Engineer: What surface of the target does the binder cover?

Analyst: The antibody Fv covers a mostly helical face of a DUF6973 domain-containing protein from Burkholderiales, including its N-terminal helix and a loop nearer the C-terminus. The structures are computed, and each verdict rests on a predicted interface, with no affinity measured.

Engineer: The target sequence is: MNPWHLLAIKESANKALNEARSKFGAGSLHNGAGDALRHCYWSALLARDIGPDAALAFTMAHEEKPGLPKTEIEMDLFNNRVGIEIGRQSTRESDFIVASKCLNALTNKRLKVLK

The starting binder is: VH: QVQLQESGAELVRPGASVKLSCKASGYTFTDYTFNWVKQRPGQGLEWIGNIYAYTGYANYNQKFKDKATLTVDKSSNTAYIQLSSPTSEDSAVYYCTRFDRELYYWGQGTTLTVSA VL: DIQLTQSPALMSASPGEKVTMTCSASSSAEVIYWYQQKPRSSPKPWIYLNNKLASGVPARFSGSGSGTSYSLTISSMEAEDAATYYCQQALEYPRTFGGGTKLELK

In silico complex, binder last:
Amino acid sequence: MNPWHLLAIKESANKALNEARSKFGAGSLHNGAGDALRHCYWSALLARDIGPDAALAFTMAHEEKPGLPKTEIEMDLFNNRVGIEIGRQSTRESDFIVASKCLNALTNKRLKVLK
Amino acid sequence: QVQLQESGAELVRPGASVKLSCKASGYTFTDYTFNWVKQRPGQGLEWIGNIYAYTGYANYNQKFKDKATLTVDKSSNTAYIQLSSPTSEDSAVYYCTRFDRELYYWGQGTTLTVSA
Amino acid sequence: DIQLTQSPALMSASPGEKVTMTCSASSSAEVIYWYQQKPRSSPKPWIYLNNKLASGVPARFSGSGSGTSYSLTISSMEAEDAATYYCQQALEYPRTFGGGTKLELK
């Protein structure tokens, strides 16, 4: 795998988890609002930094984990695609601006949240 | 070019808390993860931890979690490391580094001497 | 934690000799950085993302490797290459450094 892509995936995942933890409690980090924000921000950062096509490929592969309910996989894939579109349009934007767009998407019900 | 200006050399007594600073310029401070690295005289490099400037969330090497506290001040574009209860084992050069997607940019280092 | 072991700890080379030093990881590291450090100076980025040269690094330097085995090579030793070289893994927490290879001019 391309080392640049590996680094981008890991750094964006860490940033997204940290953002979700800063905004939400632990209970919402699984299928809740925090989880939706985390997926949106992760995929947005990734799409901004390594391009939307690579971001789509990696996020789709990430969500193909065995044992997860189909509804959770569909929710995560949906939220990742919202994030990818944000990232595609944010190639010159700071982390703060990208995070704000994902939070706005959550607030405006553009992200899916299971319970 | 990216510039990291670390605070000047410090001489402290054992037990006197000390706070070292790393001021960043030239780029958006909140996009970066800042790392702190320790090097004792004539020895190798040890990663202390890092901090994501946007959120203030810090990750620590377990070895240093009871010794070091990492913070950021967004208004002054400065990252800090605070060392609690310093001993002679804490005498070292402390580097701050900034991770910028691909590269680590290094400050000049701050020498801390903990004297008896 | 991924532990990095650099070999040899100390080596010498004459001008013009090929130099190879290694960085072995206790588990797959995936992304390795190399630094050059001279006395009383901060470490300088030298090779990043396993095999890319940092700005200003001479073309005689190269990086290679994957998984648990990485190396830094100088195709033809120059006097200014005498330094200590550190590897660092950049993917897992905690970040870790190798113990260094000190390269001396023979």
């Amino acid at each position: 795998m391309n080392p640049w892509h590996l680094l981008a995936i890991k750094e964006s995942a860490n940033k997204a988890l940290n953002e979700a933890r800063s905004k939400f409690g632990a209970g919402s980090l699984h299928n809740g609002a925090g989880d939706a924000l985390r997926h949106c921000y992760w995929s947005a950062l990734l799409a901004r930094d390594i391009g939307p096509d690579a971001a789509l490929a990696f996020t789709m592969a990430h969500e193909e984990k065995p044992g997860l309910p189909k509804t959770e996989i569909e929710m995560d894939l949906f939220n990742n695609r919202v994030g990818i579109e944000i990232g595609r349009q944010s190639t010159r934007e700071s982390d703060f601006i990208v995070a704000s767009k994902c939070l706005n998407a959550l607030t405006n019900k553009r992200l899916k949240v299971l319970k | 070019q990216v510039q990291l200006q670390e605070s000047g050399a410090e001489l402290v007594r054992p037990g006197a808390s000390v706070k070292l600073s790393c001021k960043a310029s030239g780029y958006t401070f909140t996009d970066y993860t800042f790392n702190w690295v320790k090097q004792r005289p004539g020895q190798g490099l040890e990663w202390i931890g890092n901090i994501y400037a946007y959120t203030g969330y810090a990750n620590y090497n377990q070895k240093f979690k009871d010794k070091a506290t990492l913070t950021v001040d967004k208004s002054s574009n400065t990252a800090y490391i605070q060392l609690s209860s310093p001993t002679s084992e804490d005498s070292a050069v402390y580097y701050c580094t900034r991770f910028d997607r691909e590269l680590y940019y290094w400050g000049q280092g701050t020498t801390l001497t903990v004297s008896a | 934690d991924i532990q990095l072991t650099q070999s040899p700890a100390l080596m010498s080379a004459s001008p013009g000799e090929k130099v190879t030093m290694t960085c072995s990881a206790s588990s797959s590291a995936e992304v390795i950085y190399w630094y050059q450090q001279k006395p009383r100076s901060s470490p300088k980025p030298w090779i990043y993302l396993n095999n890319k040269l940092a700005s200003g690094v001479p073309a005689r330097f190269s990086g290679s490797g994957s998984g648990t085995s990485y190396s830094l090579t100088i195709s033809s030793m120059e006097a200014e290459d005498a330094a200590t070289y550190y590897c660092q893994q950049a993917l897992e927490y905690p970040r870790t450094f190798g113990g260094g290879t000190k390269l001396e001019l023979k």

Numbering is sequential along each chain. H: and L: mark the binder's heavy and light chains, and target residues have no prefix. Each variant is compared with the parent sequence, the best design so far.

How does H:N59Q in CDR-H2 fare with H:R101W in CDR-H3?

Analyst: Computed binding goes down sharply, and no reliable pose emerges. H:N59 only grazes N18, whereas H:R101 lies against W4 and forms a salt bridge with D49. Tryptophan cannot supply that charge, a plausible cause, though the two edits are not separated.

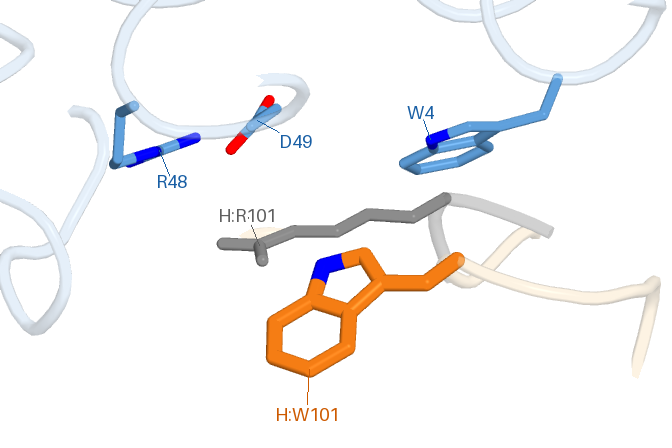
H:R101W overlaid on the parent pose near W4, R48 and D49, with the old side chain gray, the new one orange and target residues blue. In every panel, a dashed line is a polar contact in that particular model; the text goes by what most predictions agree on, which may be fewer bonds.

Engineer: What about H:Y52F in CDR-H2 with L:L49F in CDR-L2?

Analyst: This is a far poorer predicted binder, and it cannot be placed with confidence. Phenylalanine lacks the hydroxyl that H:Y52 can use in its hydrogen bonds to Y41 and D95. It is also bulkier than L:L49, which nestles against P3 and W4. Either change could be responsible.

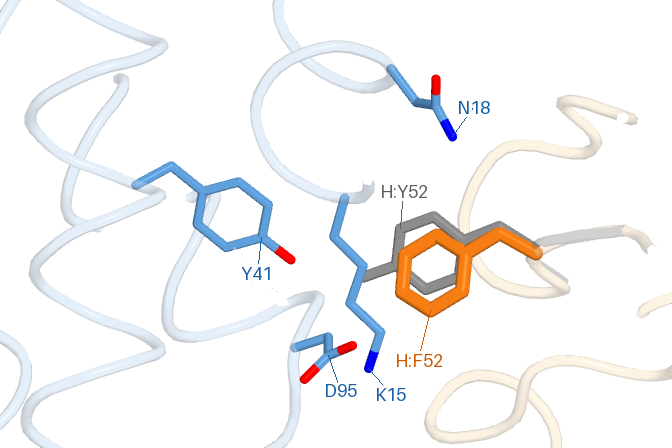
H:Y52F overlaid on the parent pose, with K15, N18, Y41 and D95.

Engineer: And H:E102K in CDR-H3 with L:E92Q in CDR-L3?

Analyst: The pair outperforms in silico and becomes the parent sequence. H:K102 rests against W4, as the glutamate does, while L:Q92 gives up a salt bridge with K10 and finds no lasting partner. That bridge appears dispensable, but the contacts do not explain the gain.

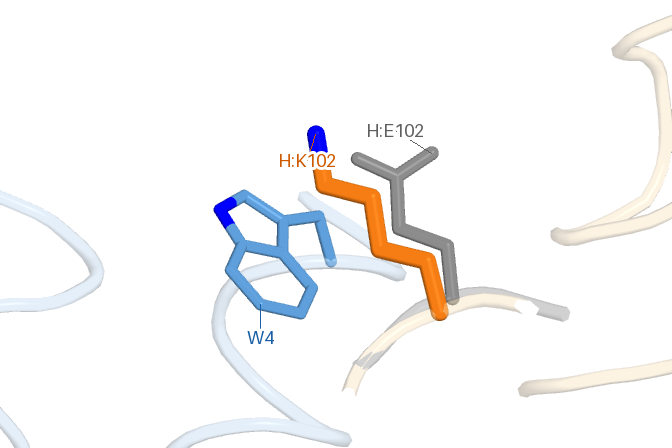
H:E102K beside W4.

Engineer: What does H:K102M do on its own?

Analyst: It scores below the parent sequence, so lysine stays. Both side chains reach W4, which suggests that nonpolar contact is only part of the job. Lysine's positive charge may suit the indole ring or nearby D49, although no such charge interaction is modelled.

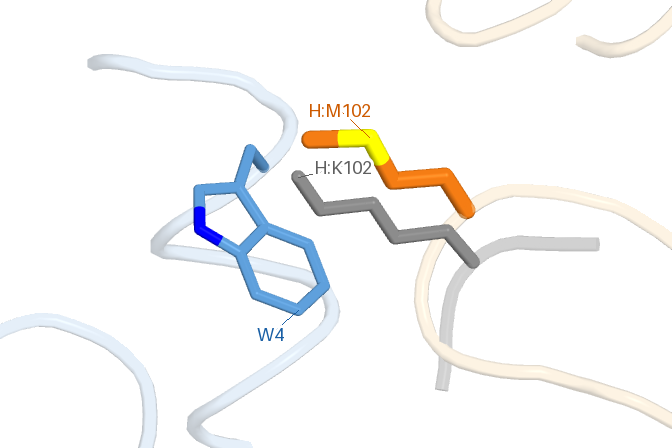
H:K102M beside W4.

Engineer: How about H:Y57N in CDR-H2 with L:Y33F in CDR-L1?

Analyst: Together they are predicted to weaken binding. H:Y57 lies across N18 and R21 and hydrogen-bonds to R21, but the shorter asparagine keeps only N18. L:F33 sits more firmly against L7, and H:T55 picks up S22. These gains may be too small to replace the tyrosine's reach.

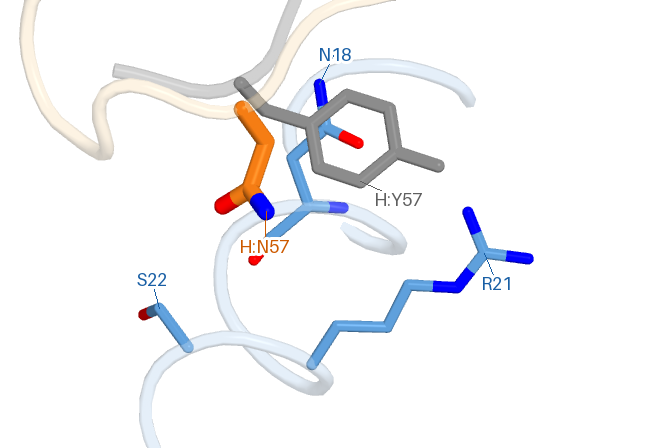
H:Y57N with N18, R21 and S22.

Engineer: What happens with H:T55Y, H:R101E and L:Y93N, in CDR-H2, CDR-H3 and CDR-L3?

Analyst: The variant underperforms badly in silico and yields no trustworthy pose. H:R101E would turn the salt bridge with D49 into a meeting of negative charges. However, H:T55Y also adds bulk beside N18 and E19, and L:Y93N removes a ring that brushes E11 and N14, so the blame remains unassigned.

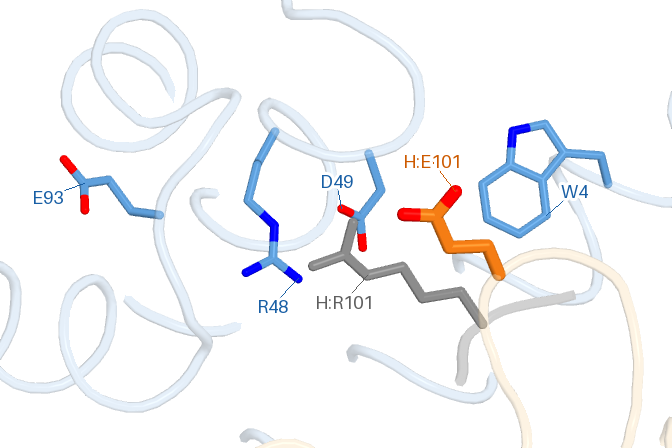
H:R101E overlaid on the parent pose, with W4, R48, D49 and E93.

Engineer: And L:N50R alone, in CDR-L2?

Analyst: It scores far below the parent sequence, with no dependable pose. L:N50 makes only glancing contact with P3. A long, charged arginine may not fit this close to the target's N-terminus, so a light contact need not mean room to spare.

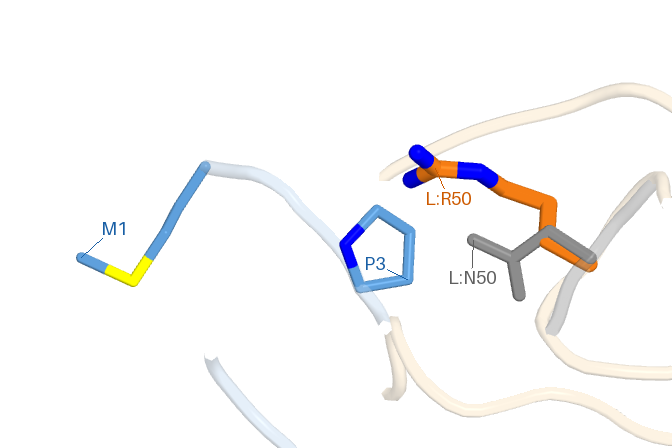
L:N50R overlaid on the parent pose, with M1 and P3.

Engineer: What comes of H:F29R, H:T55S and H:F99L, one in each heavy-chain CDR?

Analyst: Computed binding goes up, and all three carry forward. H:F29 has no steady partner, but H:R29 forms a salt bridge with D49, despite approaching positive R48. H:D31 pairs with R48 as well. The smaller H:S55 lets go of N18 and E19, and H:L99 of L7 and E11. H:Y52 switches its hydrogen bonds from Y41 and D95 to E11 and N14, while H:Y57 loses its bond to R21. The new charge pairs may help, but no edit earns individual credit in this rearrangement.

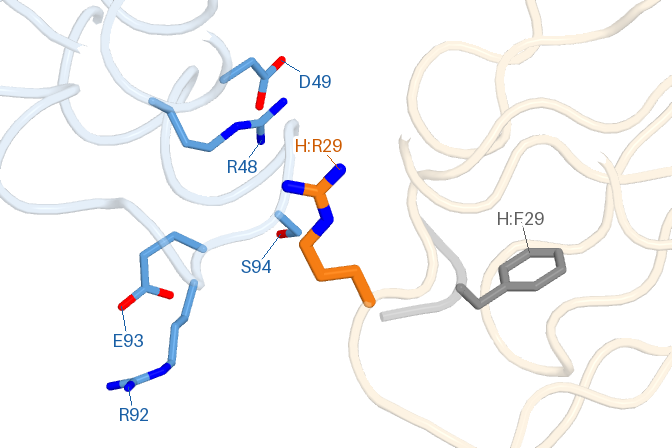
H:F29R with R48, D49, R92, E93 and S94, the old binder overlaid on the new pose.

Engineer: How does the reversal H:R29F do alongside H:D31S, also in CDR-H1, and H:K102P?

Analyst: The set is predicted to weaken binding greatly. Both CDR-H1 salt bridges vanish: H:F29 merely skims R92 and S94, and H:S31 hydrogen-bonds to the D95 backbone. H:P102 still meets W4, but drops the charge and could constrain CDR-H3. Several losses may be adding up.

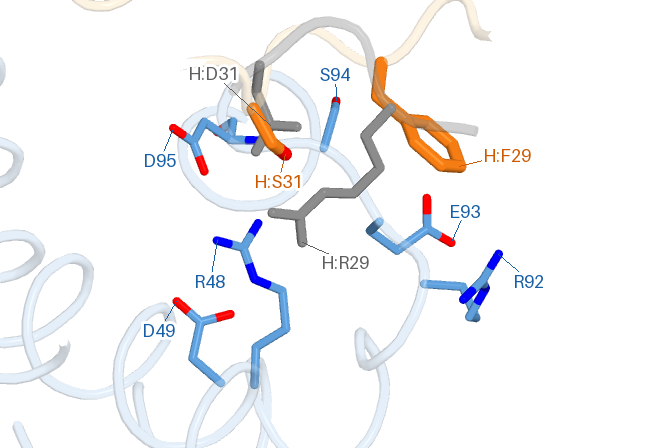
H:D31S and H:R29F with R48, D49, R92, E93, S94 and D95.

Engineer: What about L:E30K in CDR-L1?

Analyst: It scores about level with the parent sequence, which is retained. Glutamate and lysine both lean on L6, presumably through their nonpolar stems, so charge seems to matter little here. Elsewhere, the bridge between H:D31 and R48 disappears at no evident cost.

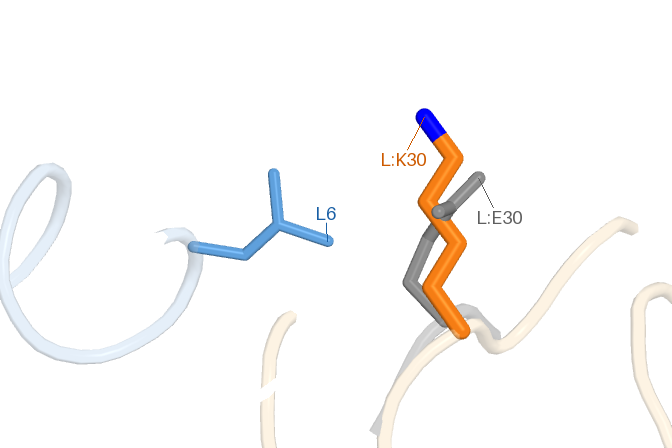
L:E30K beside L6.

Engineer: And H:D31Q by itself?

Analyst: Computed binding is essentially unchanged, and the edit is not kept. Glutamine loses the R48 bridge but removes a like-charge encounter with D95. Both H:Q31 and H:R29 form backbone hydrogen bonds to D95, and H:Y57 regains R21, while H:Y54 loses E19 and A99. These exchanges may simply cancel.

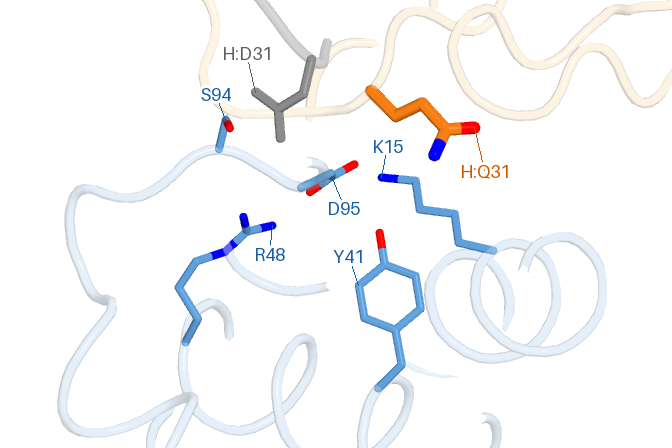
H:D31Q with K15, Y41, R48, S94 and D95.

Engineer: How do H:Y54E in CDR-H2 and L:Y33L fare?

Analyst: They make a poorer predicted binder. H:Y54 hydrogen-bonds to E19 and lies against D95, F96 and A99. Glutamate keeps much of that contact and gains a salt bridge with K23, but puts negative charge beside E19 and offers F96 no ring. L:L33 loses a faint touch on L7, and the H:D31 bridge to R48 and H:Y52 bond to N14 also go. Repulsion from E19 is one possible contributor.

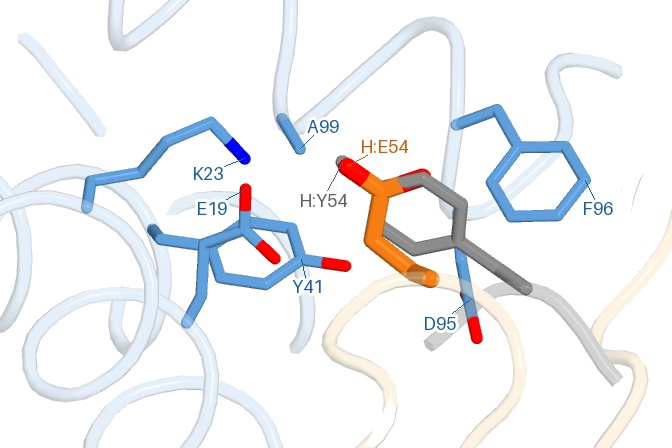
H:Y54E with E19, K23, Y41, D95, F96 and A99.

Engineer: What about H:D31K, H:N59W and H:K102S together?

Analyst: In silico, this variant underperforms by a wide margin. H:K31 trades the R48 bridge for one with D49, but comes close to positive K15. H:W59 expands a slight touch on N14 to cover N14 and N18, and H:Y52 shifts from E11 and N14 back to Y41 and D95, perhaps crowded out. H:S102 still meets W4, without lysine's charge. Any of the three could outweigh the added contacts.

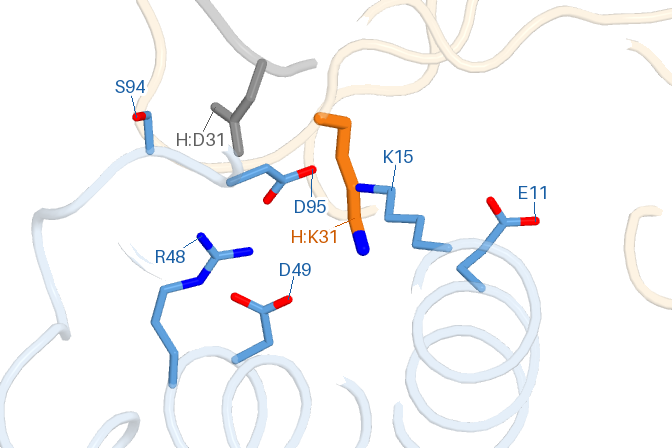
H:D31K with E11, K15, R48, D49, S94 and D95.

Engineer: And L:E30D?

Analyst: It is a far better predicted binder and becomes the parent sequence. Aspartate is one methylene shorter and still touches L6, so the local contacts do not explain the jump. Farther away, H:R29 and H:D31 gain backbone hydrogen bonds to D95, and H:S55 bonds to N18. H:D31 leaves both its R48 bridge and its like-charge encounter with D95, while H:Y54 loses its bond to E19. The shorter side chain may let the Fv settle differently, though similar D95 bonds bring no gain with H:D31Q.

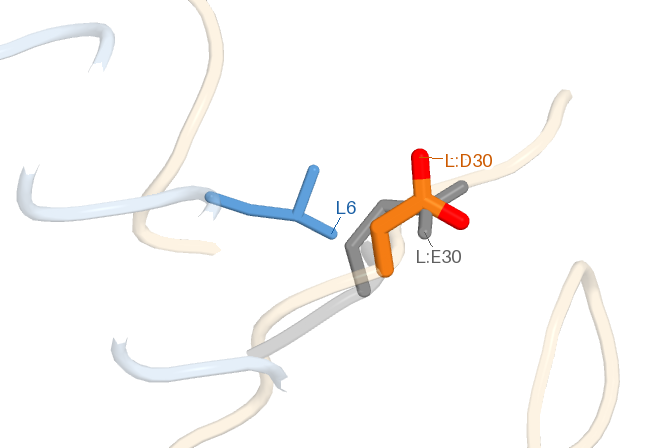
L:E30D beside L6.

Engineer: What happens with H:R29F, L:K52N in CDR-L2 and L:Y93F?

Analyst: Computed binding goes down. In this parent sequence, H:R29 hydrogen-bonds to the R92 backbone. Phenylalanine only rests against R92, though it keeps S94 and the backbone bond to D95. Neither L:K52 nor L:N52 engages the target steadily, and L:F93 brushes N14 but no longer E11. H:S55 loses its hydrogen bond to N18, while H:Y57 bonds to R21 and H:L99 meets L7. Losing the arginine may matter, but that edit is not isolated.

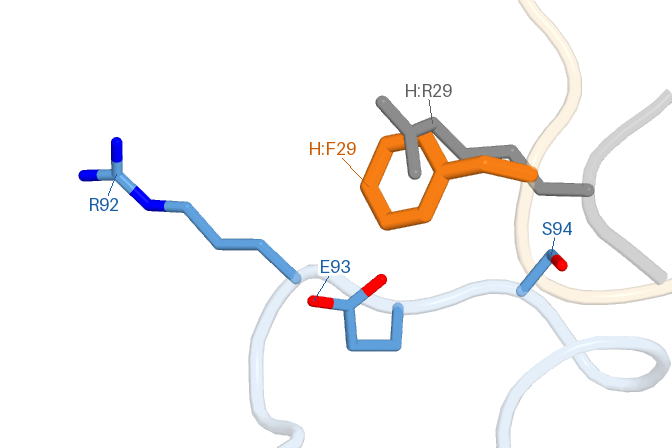
H:R29F with R92, E93 and S94.

Engineer: Which design comes out best overall?

Analyst: The one carrying H:F29R, H:T55S, H:F99L, H:E102K, L:E30D and L:E92Q. It scores far above the starting binder, and its predicted interface is confident.

Its sequence is: VH: QVQLQESGAELVRPGASVKLSCKASGYTRTDYTFNWVKQRPGQGLEWIGNIYAYSGYANYNQKFKDKATLTVDKSSNTAYIQLSSPTSEDSAVYYCTRLDRKLYYWGQGTTLTVSA VL: DIQLTQSPALMSASPGEKVTMTCSASSSADVIYWYQQKPRSSPKPWIYLNNKLASGVPARFSGSGSGTSYSLTISSMEAEDAATYYCQQALQYPRTFGGGTKLELK

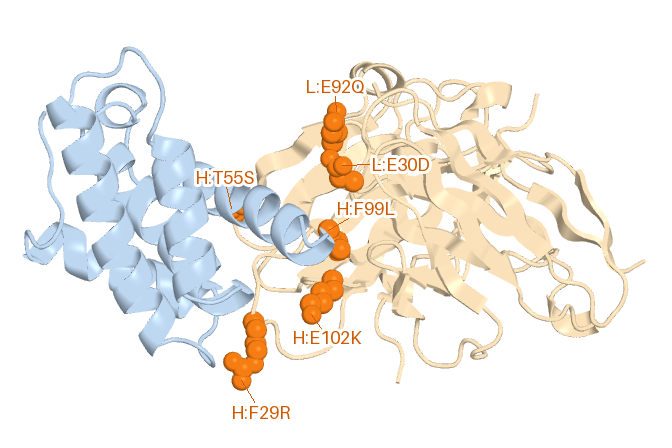
The whole final complex, with the target pale blue, the binder pale orange and side chains that differ from the start as orange spheres.

Engineer: So what does this target want from a binder?

Analyst: The predictions favor nonpolar cover for P3, W4 and L6, supplied by L:V31, L:L49 and L:L91, with positive side chains near W4. There, H:R101 pairs with D49, and lysine outperforms methionine at H:102. A short aspartate at L:30 has the strongest single-edit support, for reasons that remain unclear.

Along the helix, the favored design pairs L:R95 with E11, hydrogen-bonds H:Y52 to E11 and N14 and H:S55 to N18, and lays H:Y57 over N18 and R21. Around the loop, H:R29 and H:D31 hold R92 and D95 through backbone hydrogen bonds, and the H:Y54 ring meets F96.

The predictions argue against arginine at L:50 and, less certainly because the edits come in groups, against replacing H:R29, H:R101 or the CDR-H2 tyrosines, or placing like charges beside D49, E19 or K15. The salt bridges to K10 and R48 appear optional, and an extra contact alone does not ensure stronger predicted binding.